Q: Which surface of the target does this antibody Fv cover?

A: Mainly a helix, with an adjacent strand and nearby loops, on the HMA domain of the Escherichia coli zinc/cadmium/lead-transporting P-type ATPase. All structures and binding effects here are computed, not measured.

Q: I have the sequences, each chain numbered sequentially. The target is: TRYSWKVSGMDCAACARKVENAVRQLAGVNQVQVLFATEKLVVDADNDIRAQVESALQKAGYSLR

The starting design, our initial incumbent, is: VH: EVQLVQSGAEVKKPGASVKVSCKASGYTINDYHHHWVRQAPGQGLEWIGGIDAQVGQAYYRRKFQGRVTMTADTSTSTVYMELSSLRSEDTAVYYCARMDYDTYDYESYIAYWGQGTLVTVSS VL: DVQVTQSPSSLSASVGDRVTITCRSSQSIEEKNGDNYLSWYLHKPGKAPQLLIYDASKRASGVPDRFSGSGSGTDFTLTISSLQPEDFATYYCLQDKYPPYTFGQGTKVEIK

Folding the sequences together gives this model.
Amino acid sequence: TRYSWKVSGMDCAACARKVENAVRQLAGVNQVQVLFATEKLVVDADNDIRAQVESALQKAGYSLR
Amino acid sequence: EVQLVQSGAEVKKPGASVKVSCKASGYTINDYHHHWVRQAPGQGLEWIGGIDAQVGQAYYRRKFQGRVTMTADTSTSTVYMELSSLRSEDTAVYYCARMDYDTYDYESYIAYWGQGTLVTVSS
Amino acid sequence: DVQVTQSPSSLSASVGDRVTITCRSSQSIEEKNGDNYLSWYLHKPGKAPQLLIYDASKRASGVPDRFSGSGSGTDFTLTISSLQPEDFATYYCLQDKYPPYTFGQGTKVEIK
Repeated sequence: TRYSWKVSGMDCAACARKVENAVRQLAGVNQVQVLFATEKLVVDADNDIRAQVESALQKAGYSLR
Repeated sequence: EVQLVQSGAEVKKPGASVKVSCKASGYTINDYHHHWVRQAPGQGLEWIGGIDAQVGQAYYRRKFQGRVTMTADTSTSTVYMELSSLRSEDTAVYYCARMDYDTYDYESYIAYWGQGTLVTVSS
Repeated sequence: DVQVTQSPSSLSASVGDRVTITCRSSQSIEEKNGDNYLSWYLHKPGKAPQLLIYDASKRASGVPDRFSGSGSGTDFTLTISSLQPEDFATYYCLQDKYPPYTFGQGTKVEIK
């Protein structure tokens, strides 16, 4: 299932790479694409993993909106 | 063990193309971005571009836009760089490299490098 | 594009010397949460570049502690506290915050 969220604090390509790295490490995640220009995180995952994503992003210095 | 093994040296004439392969072992190439960097004789290091194999997206330094294509084949764990319309100035050692990240804060950096592939362009 | 300028372009030094190399970027490569996207590499002829420092100051695994990095924003320094025979090489800094990723022009450290 494809999920899409907005990410606060993502203002550069390197920031997008950190977000991508953090989310790609989560169990049940099949594909991650970060669209930094629109501040979107697109995730293909087995289930809704919003809570796990939020936790991983906070560790990397970001948050979902 | 993480390894990047590149294809062998190439000799080409101006106007031809070259495709350099970079075979990865010890990890899944979809989990990391890969970059290509070259060094011409007597010159410094020059970043060419990179690729995200998971989504099939490549990005290139503008001076190579239109002449370079980076691709990945996950079934063979290999990334490729093809450079067309070769000139003598393209004579260089070409390196592939894996962009790693710190598992604590997820910052990225280029860490593992292939052994390099000498491409010589001469008439 | 972010330009990265190294200083000096070359230097001559003896074993045991303290060596300092600087790297300046044309705009800040510091992220708002404090990370700096600046790495240092050692490169010898016929070998692949070797990562020494990332995030301006973090030593890569296996790198001797005589190598240290400092700086933030636009001004960065690599210091070799006591130069060893194996340290004669060309050193490069790299910024990877903004594509195109750009190396400094290199600093060749030669035996005096």

Heavy Q54 in CDR-H2 hydrogen-bonds with target R24, Q31 and V32. Does Q54E gain or lose affinity?

A: It loses predicted affinity. Glutamate forms a salt bridge with target R24, but heavy Y101 loses its hydrogen bond to target Q25. The new ion pair may not repay the cost of burying a charge.

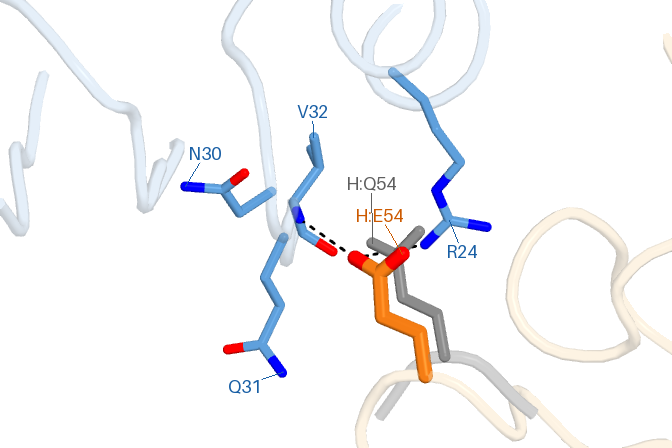
Heavy Q54E, with the old side chain gray, the new one orange, and target R24, Q31 and V32 blue. Dashes in these pictures mark polar contacts in a single prediction; the text follows the consensus of the predictions, so the two can differ.

Q: Heavy H33 in CDR-H1 hydrogen-bonds to target E20. What is the net effect of H33K?

A: Essentially none is predicted, so the incumbent stays. Lysine pairs with target E20 but also approaches target R24, so attraction and repulsion may cancel.

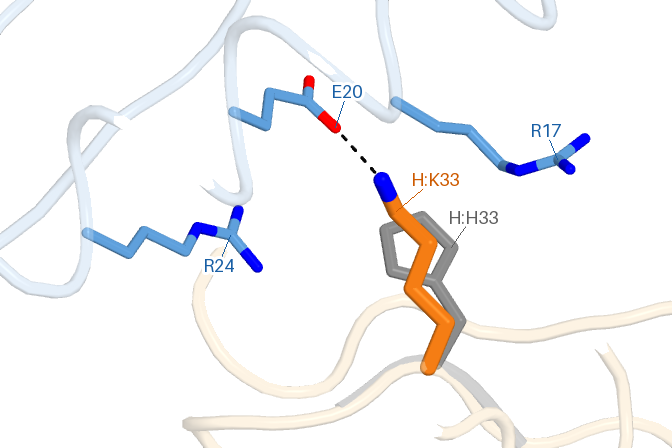
Heavy H33K with target R17, E20 and R24.

Q: Heavy D52 forms a salt bridge with target R24, and light E31 with target K18. Could heavy D52K plus light E31D cost some grip?

A: Yes, the modelled grip loosens greatly, and the binder cannot be placed reliably. A positive charge beside target R24 is a plausible cause, though the substitutions are not separated.

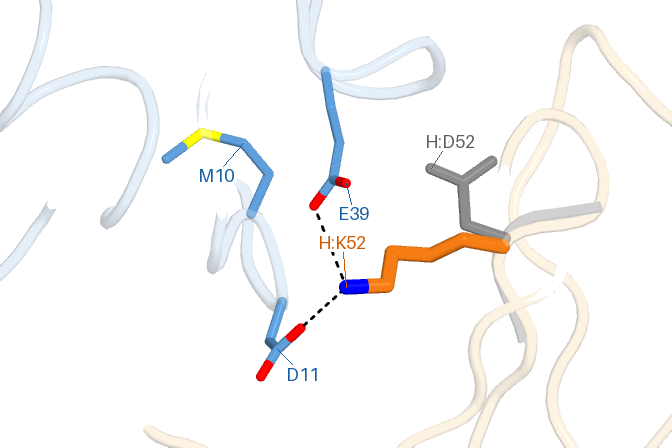
Heavy D52K, with the old binder overlaid on the new pose, and target M10, D11 and E39.

Q: Heavy V55 in CDR-H2 rests against target Q31. How does V55Y affect binding strength?

A: Predicted strength decreases. Tyrosine hydrogen-bonds to the backbone of target V32 and Q33, but heavy Q54 loses contacts with target R24 and Q31. The ring may crowd its neighbor.

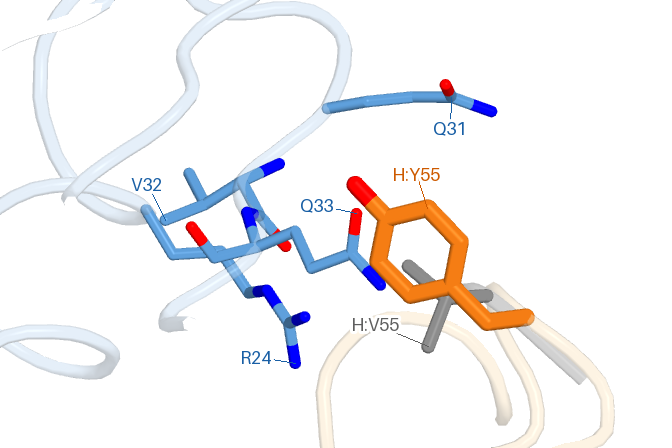
Heavy V55Y with target R24, Q31, V32 and Q33.

Q: Light K97 in CDR-L3 lies against target C12. Tell me whether K97L gains or loses affinity.

A: Neither; predicted affinity is about the same. Leucine only grazes target C12 and A14. Heavy H33 gains contact with target R17 as heavy M99 loses it, perhaps an even trade.

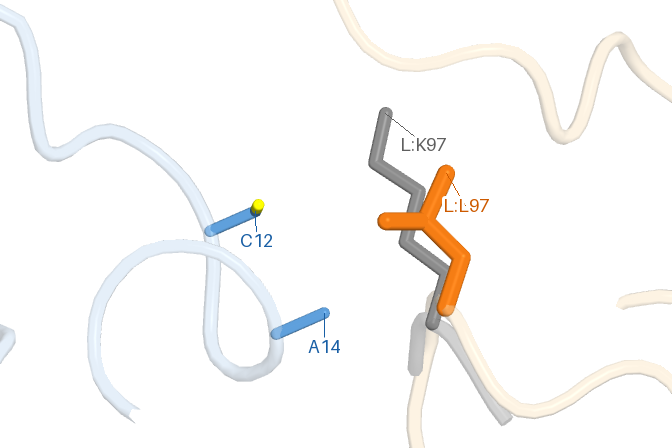
Light K97L with target C12 and A14.

Q: In CDR-H3, heavy T103 brushes target K59, while heavy Y106 covers target K18, N21 and A22. What is the net effect of T103Y with Y106Q?

A: A large predicted loss. The new tyrosine meets target Q25, and the glutamine lies against target K59 and A60. Losing the ring across the central helix probably hurts, although either substitution could contribute.

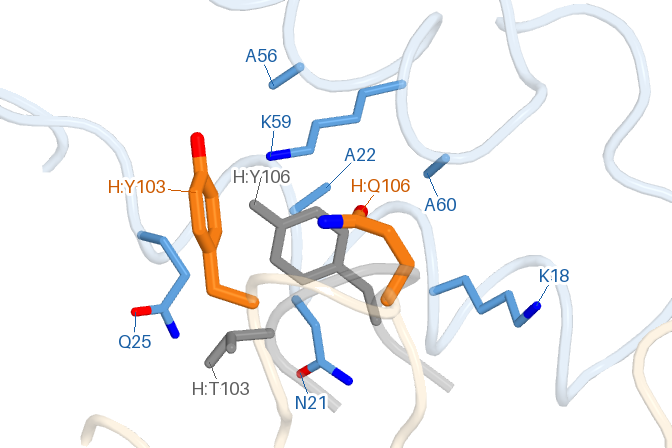
Heavy Y106Q and T103Y with target K18, N21, A22, Q25, K59 and A60.

Q: Heavy V55 touches target Q31, and heavy S108 touches target R17 and hydrogen-bonds to N21. Could V55N with S108Y loosen the grip?

A: Yes, the predicted grip is far weaker, with no dependable pose to inspect. Tyrosine may be too large for the serine's space, but the asparagine's part is unknown.

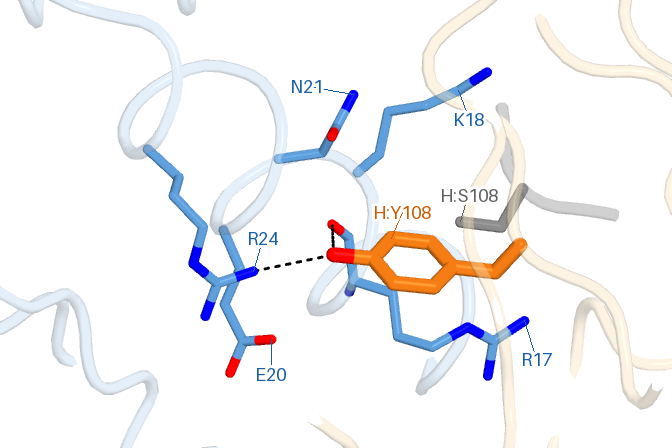
Heavy S108Y with target R17, K18, E20 and N21.

Q: Light E31 in CDR-L1 contacts target C15, K18 and Y62. Identify the impact of E31Y.

A: Computed binding strength is about unchanged. Tyrosine gives up the salt bridge to target K18 but hydrogen-bonds to target G9 and D11. Heavy E107 now pairs with that lysine, which may compensate.

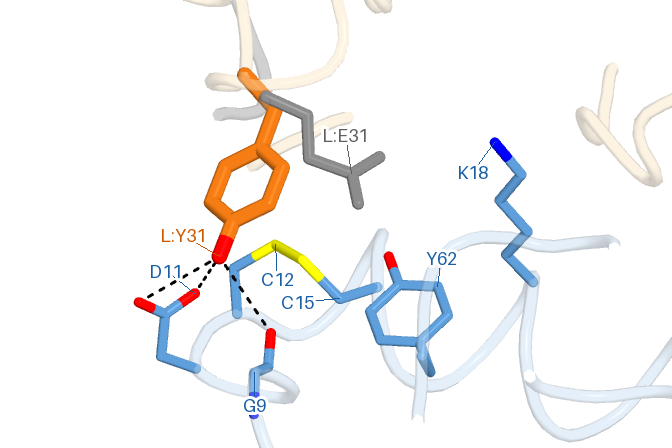
Light E31Y with target G9, D11, C15, K18 and Y62.

Q: Heavy D52 pairs with target R24 but sits near the like-charged target E20. Does D52A gain or lose affinity?

A: It is predicted to lose affinity. Alanine makes no lasting contact, suggesting that the salt bridge is worth more than relief from the repulsion.

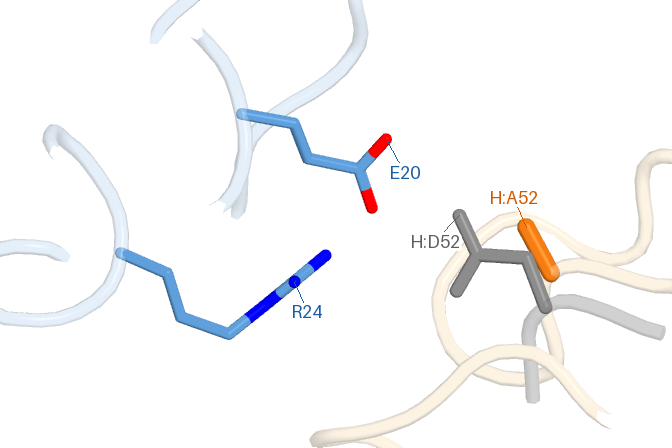
Heavy D52A with target E20 and R24.

Q: Heavy D105 skims target K18 and A60, and light Y98 has no stable target contact. What is the net effect of heavy D105S with light Y98N?

A: A net gain in predicted binding, making this variant the incumbent. The serine only brushes target K18. The asparagine meets target C12 and hydrogen-bonds to the A13 backbone, while light K97 gains a backbone hydrogen bond with target A14. CDR-L3 seems to sit better, though neither substitution can take sole credit.

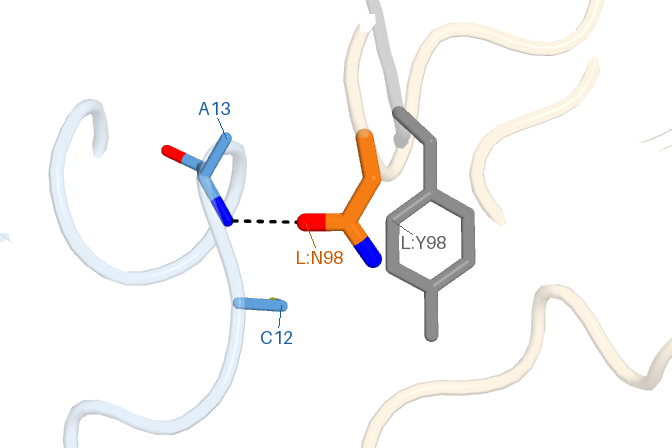
Light Y98N with target C12 and A13.

Q: Light K97 now touches target C12 and bonds to A14 through its backbone. Could K97M cost some grip?

A: Yes, the modelled grip loosens. Methionine keeps those contacts, so nothing local explains it. Farther away, heavy D52 and Q54 lose their polar links to target R24, which may matter.

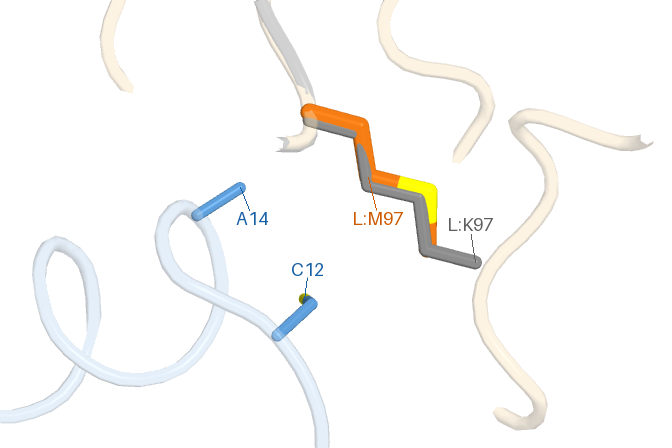
Light K97M with target C12 and A14.

Q: Heavy Y101 lies against target N21 and Q25, and light Y37 against target A14. What impact does heavy Y101S with light Y37Q have?

A: Predicted binding strength decreases sharply. Serine keeps target N21 but not Q25, glutamine still meets target A14, and the heavy chain loses polar links to target R24. Removing either ring could leave the helix less well supported.

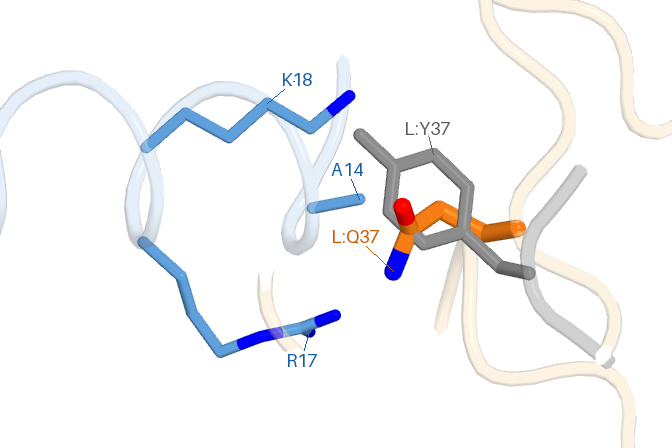
Light Y37Q with target A14, R17 and K18.

Q: With light Y37 still against target A14 in the incumbent, does Y37F gain or lose affinity?

A: It gains slightly in predicted affinity and becomes the incumbent. Phenylalanine keeps the contact, and light K32 gains a salt bridge to target D11. The ring without its hydroxyl may better suit alanine's nonpolar surface.

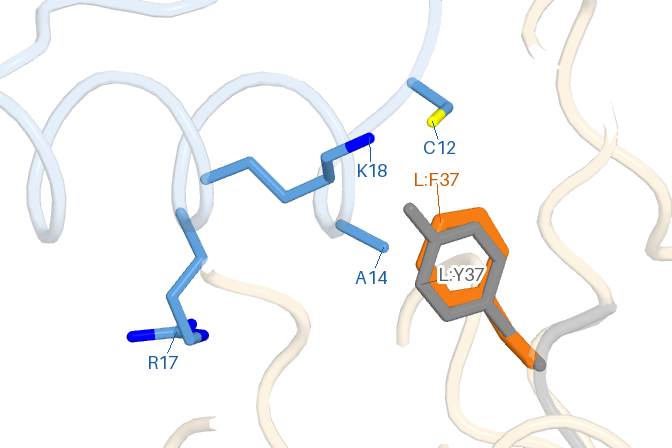
Light Y37F with target C12, A14, R17 and K18.

Q: Light P99 in CDR-L3 touches target A13. What is the net effect of P99W?

A: A net loss in computed binding. Tryptophan still touches that alanine, but heavy D52 and Q54 lose polar links to target R24. Its bulk, or the loss of proline's rigidity, may shift the binder.

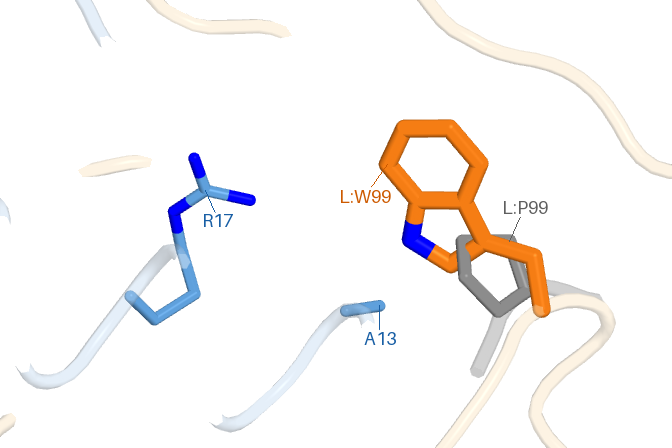
Light P99W with target A13 and R17.

Q: Light K97 still contacts target C12 and A14. Could K97M cost grip with light F37 present?

A: Yes, the predicted grip loosens here too. Methionine preserves the local contacts, while heavy Y101 slips off target Q25. The contacts offer no clear explanation.

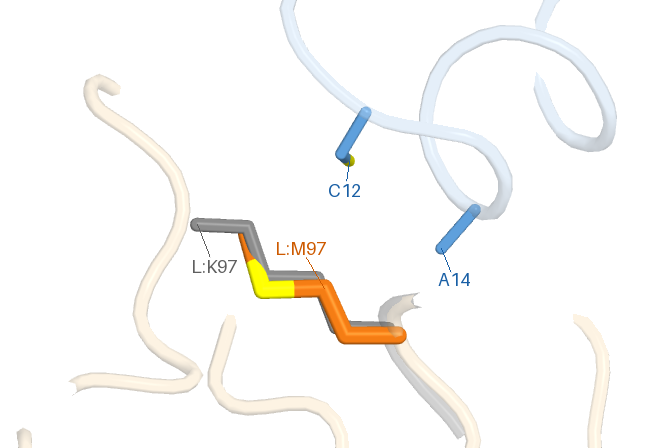
Light K97M beside target C12 and A14.

Q: Heavy M99 in CDR-H3 leans on target R17. Identify the impact of M99E.

A: Predicted binding strength increases slightly, and this variant becomes the incumbent. Glutamate forms a salt bridge with that arginine. The opposite charge likely helps, perhaps tempered by the cost of shedding water and by heavy S108 losing its packing there.

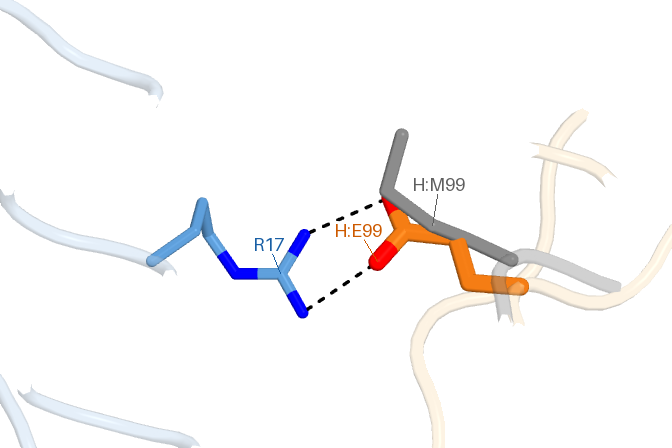
Heavy M99E with target R17.

Q: Heavy Q54 bonds with target R24, Q31 and V32, and light K32 with the backbone of target G9. Does heavy Q54Y with light K32T gain or lose affinity?

A: It loses modelled affinity. Tyrosine stays against the same residues but lacks the hydrogen bond to target R24, and threonine has no persistent contact. Either missing bond could contribute.

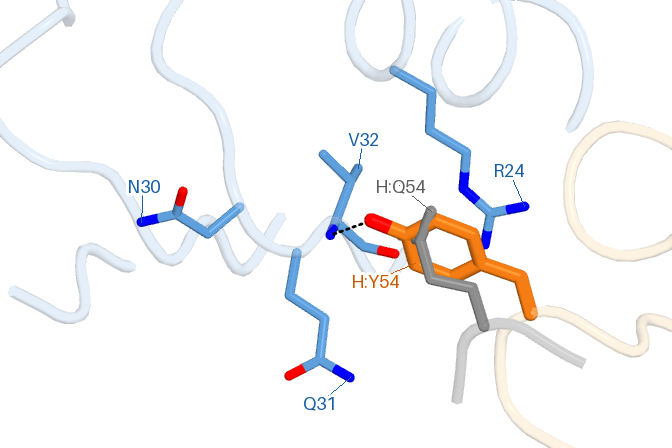
Heavy Q54Y with target R24, N30, Q31 and V32.

Q: Light K32 contacts target G9, and light K97 contacts target C12 and A14. What is the net effect of K32I with K97L?

A: A net loss is predicted. Leucine keeps the local contacts, but isoleucine only grazes target G9 and D11. Its side chain cannot donate a hydrogen bond, a plausible cause, though the neutral result for light K97L alone comes from a different background.

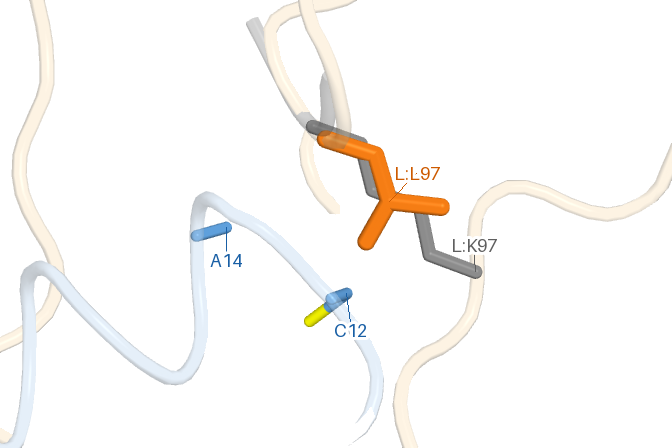
Light K97L with target C12 and A14.

Q: Heavy Y106 now covers target K18, N21, A22 and A60. Could Y106F cost some grip?

A: No, the predicted grip stays about as before, and the incumbent remains. Phenylalanine loses target A60 but keeps the rest, including the backbone hydrogen bond to target N21. The ring appears to matter more than the hydroxyl.

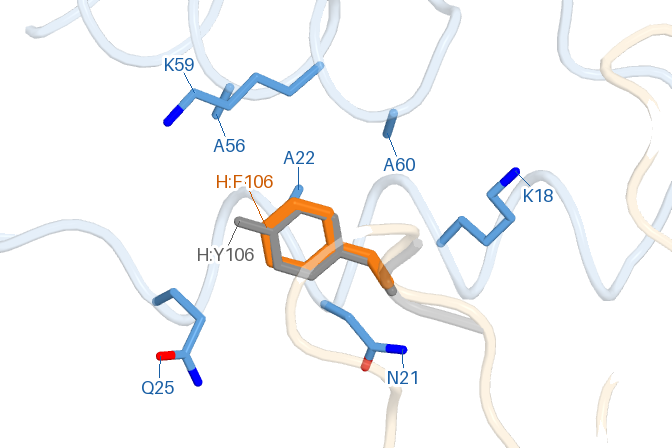
Heavy Y106F with target K18, N21, A22 and A60.

Q: Which design ranks best overall?

A: The one carrying heavy M99E and D105S with light Y37F and Y98N. Its predicted binding is far better than the starting design's, and its interface is modelled with confidence. Its sequence is: VH: EVQLVQSGAEVKKPGASVKVSCKASGYTINDYHHHWVRQAPGQGLEWIGGIDAQVGQAYYRRKFQGRVTMTADTSTSTVYMELSSLRSEDTAVYYCAREDYDTYSYESYIAYWGQGTLVTVSS VL: DVQVTQSPSSLSASVGDRVTITCRSSQSIEEKNGDNFLSWYLHKPGKAPQLLIYDASKRASGVPDRFSGSGSGTDFTLTISSLQPEDFATYYCLQDKNPPYTFGQGTKVEIK

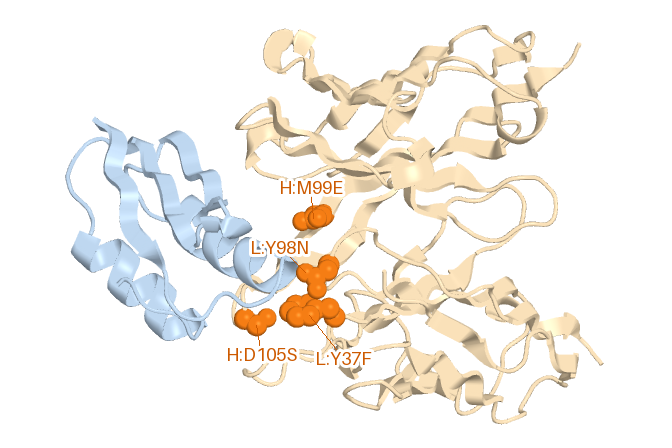
The final complex, with the target pale blue, the binder pale orange, and side chains that differ from the start as orange spheres.

Q: What does this target want from a binder?

A: The predictions favor acidic side chains facing the helix's positive charges: heavy E99 at target R17, heavy D52 at target R24, and light E31 and D35 at target K18, although light position 31 also tolerates tyrosine. They favor aromatic rings along that helix, with heavy Y101 at target N21, tyrosine or phenylalanine at heavy 106, and light F37 at target A14.

Around these, they favor hydrogen-bonding residues: heavy H33 at target E20, heavy Q54 at target R24 and the strand, small heavy S108 at target N21, and light K32 and N98 at the backbone of target G9 and A13, respectively. Several of these preferences rest only on paired substitutions.

They disfavor removing the acid at heavy 52, glutamate at heavy 54, methionine at light 97, and large rings at heavy 55, light 99 and possibly heavy 108. Above all, they caution against seeking a new contact at the expense of the heavy chain's hold on target R24.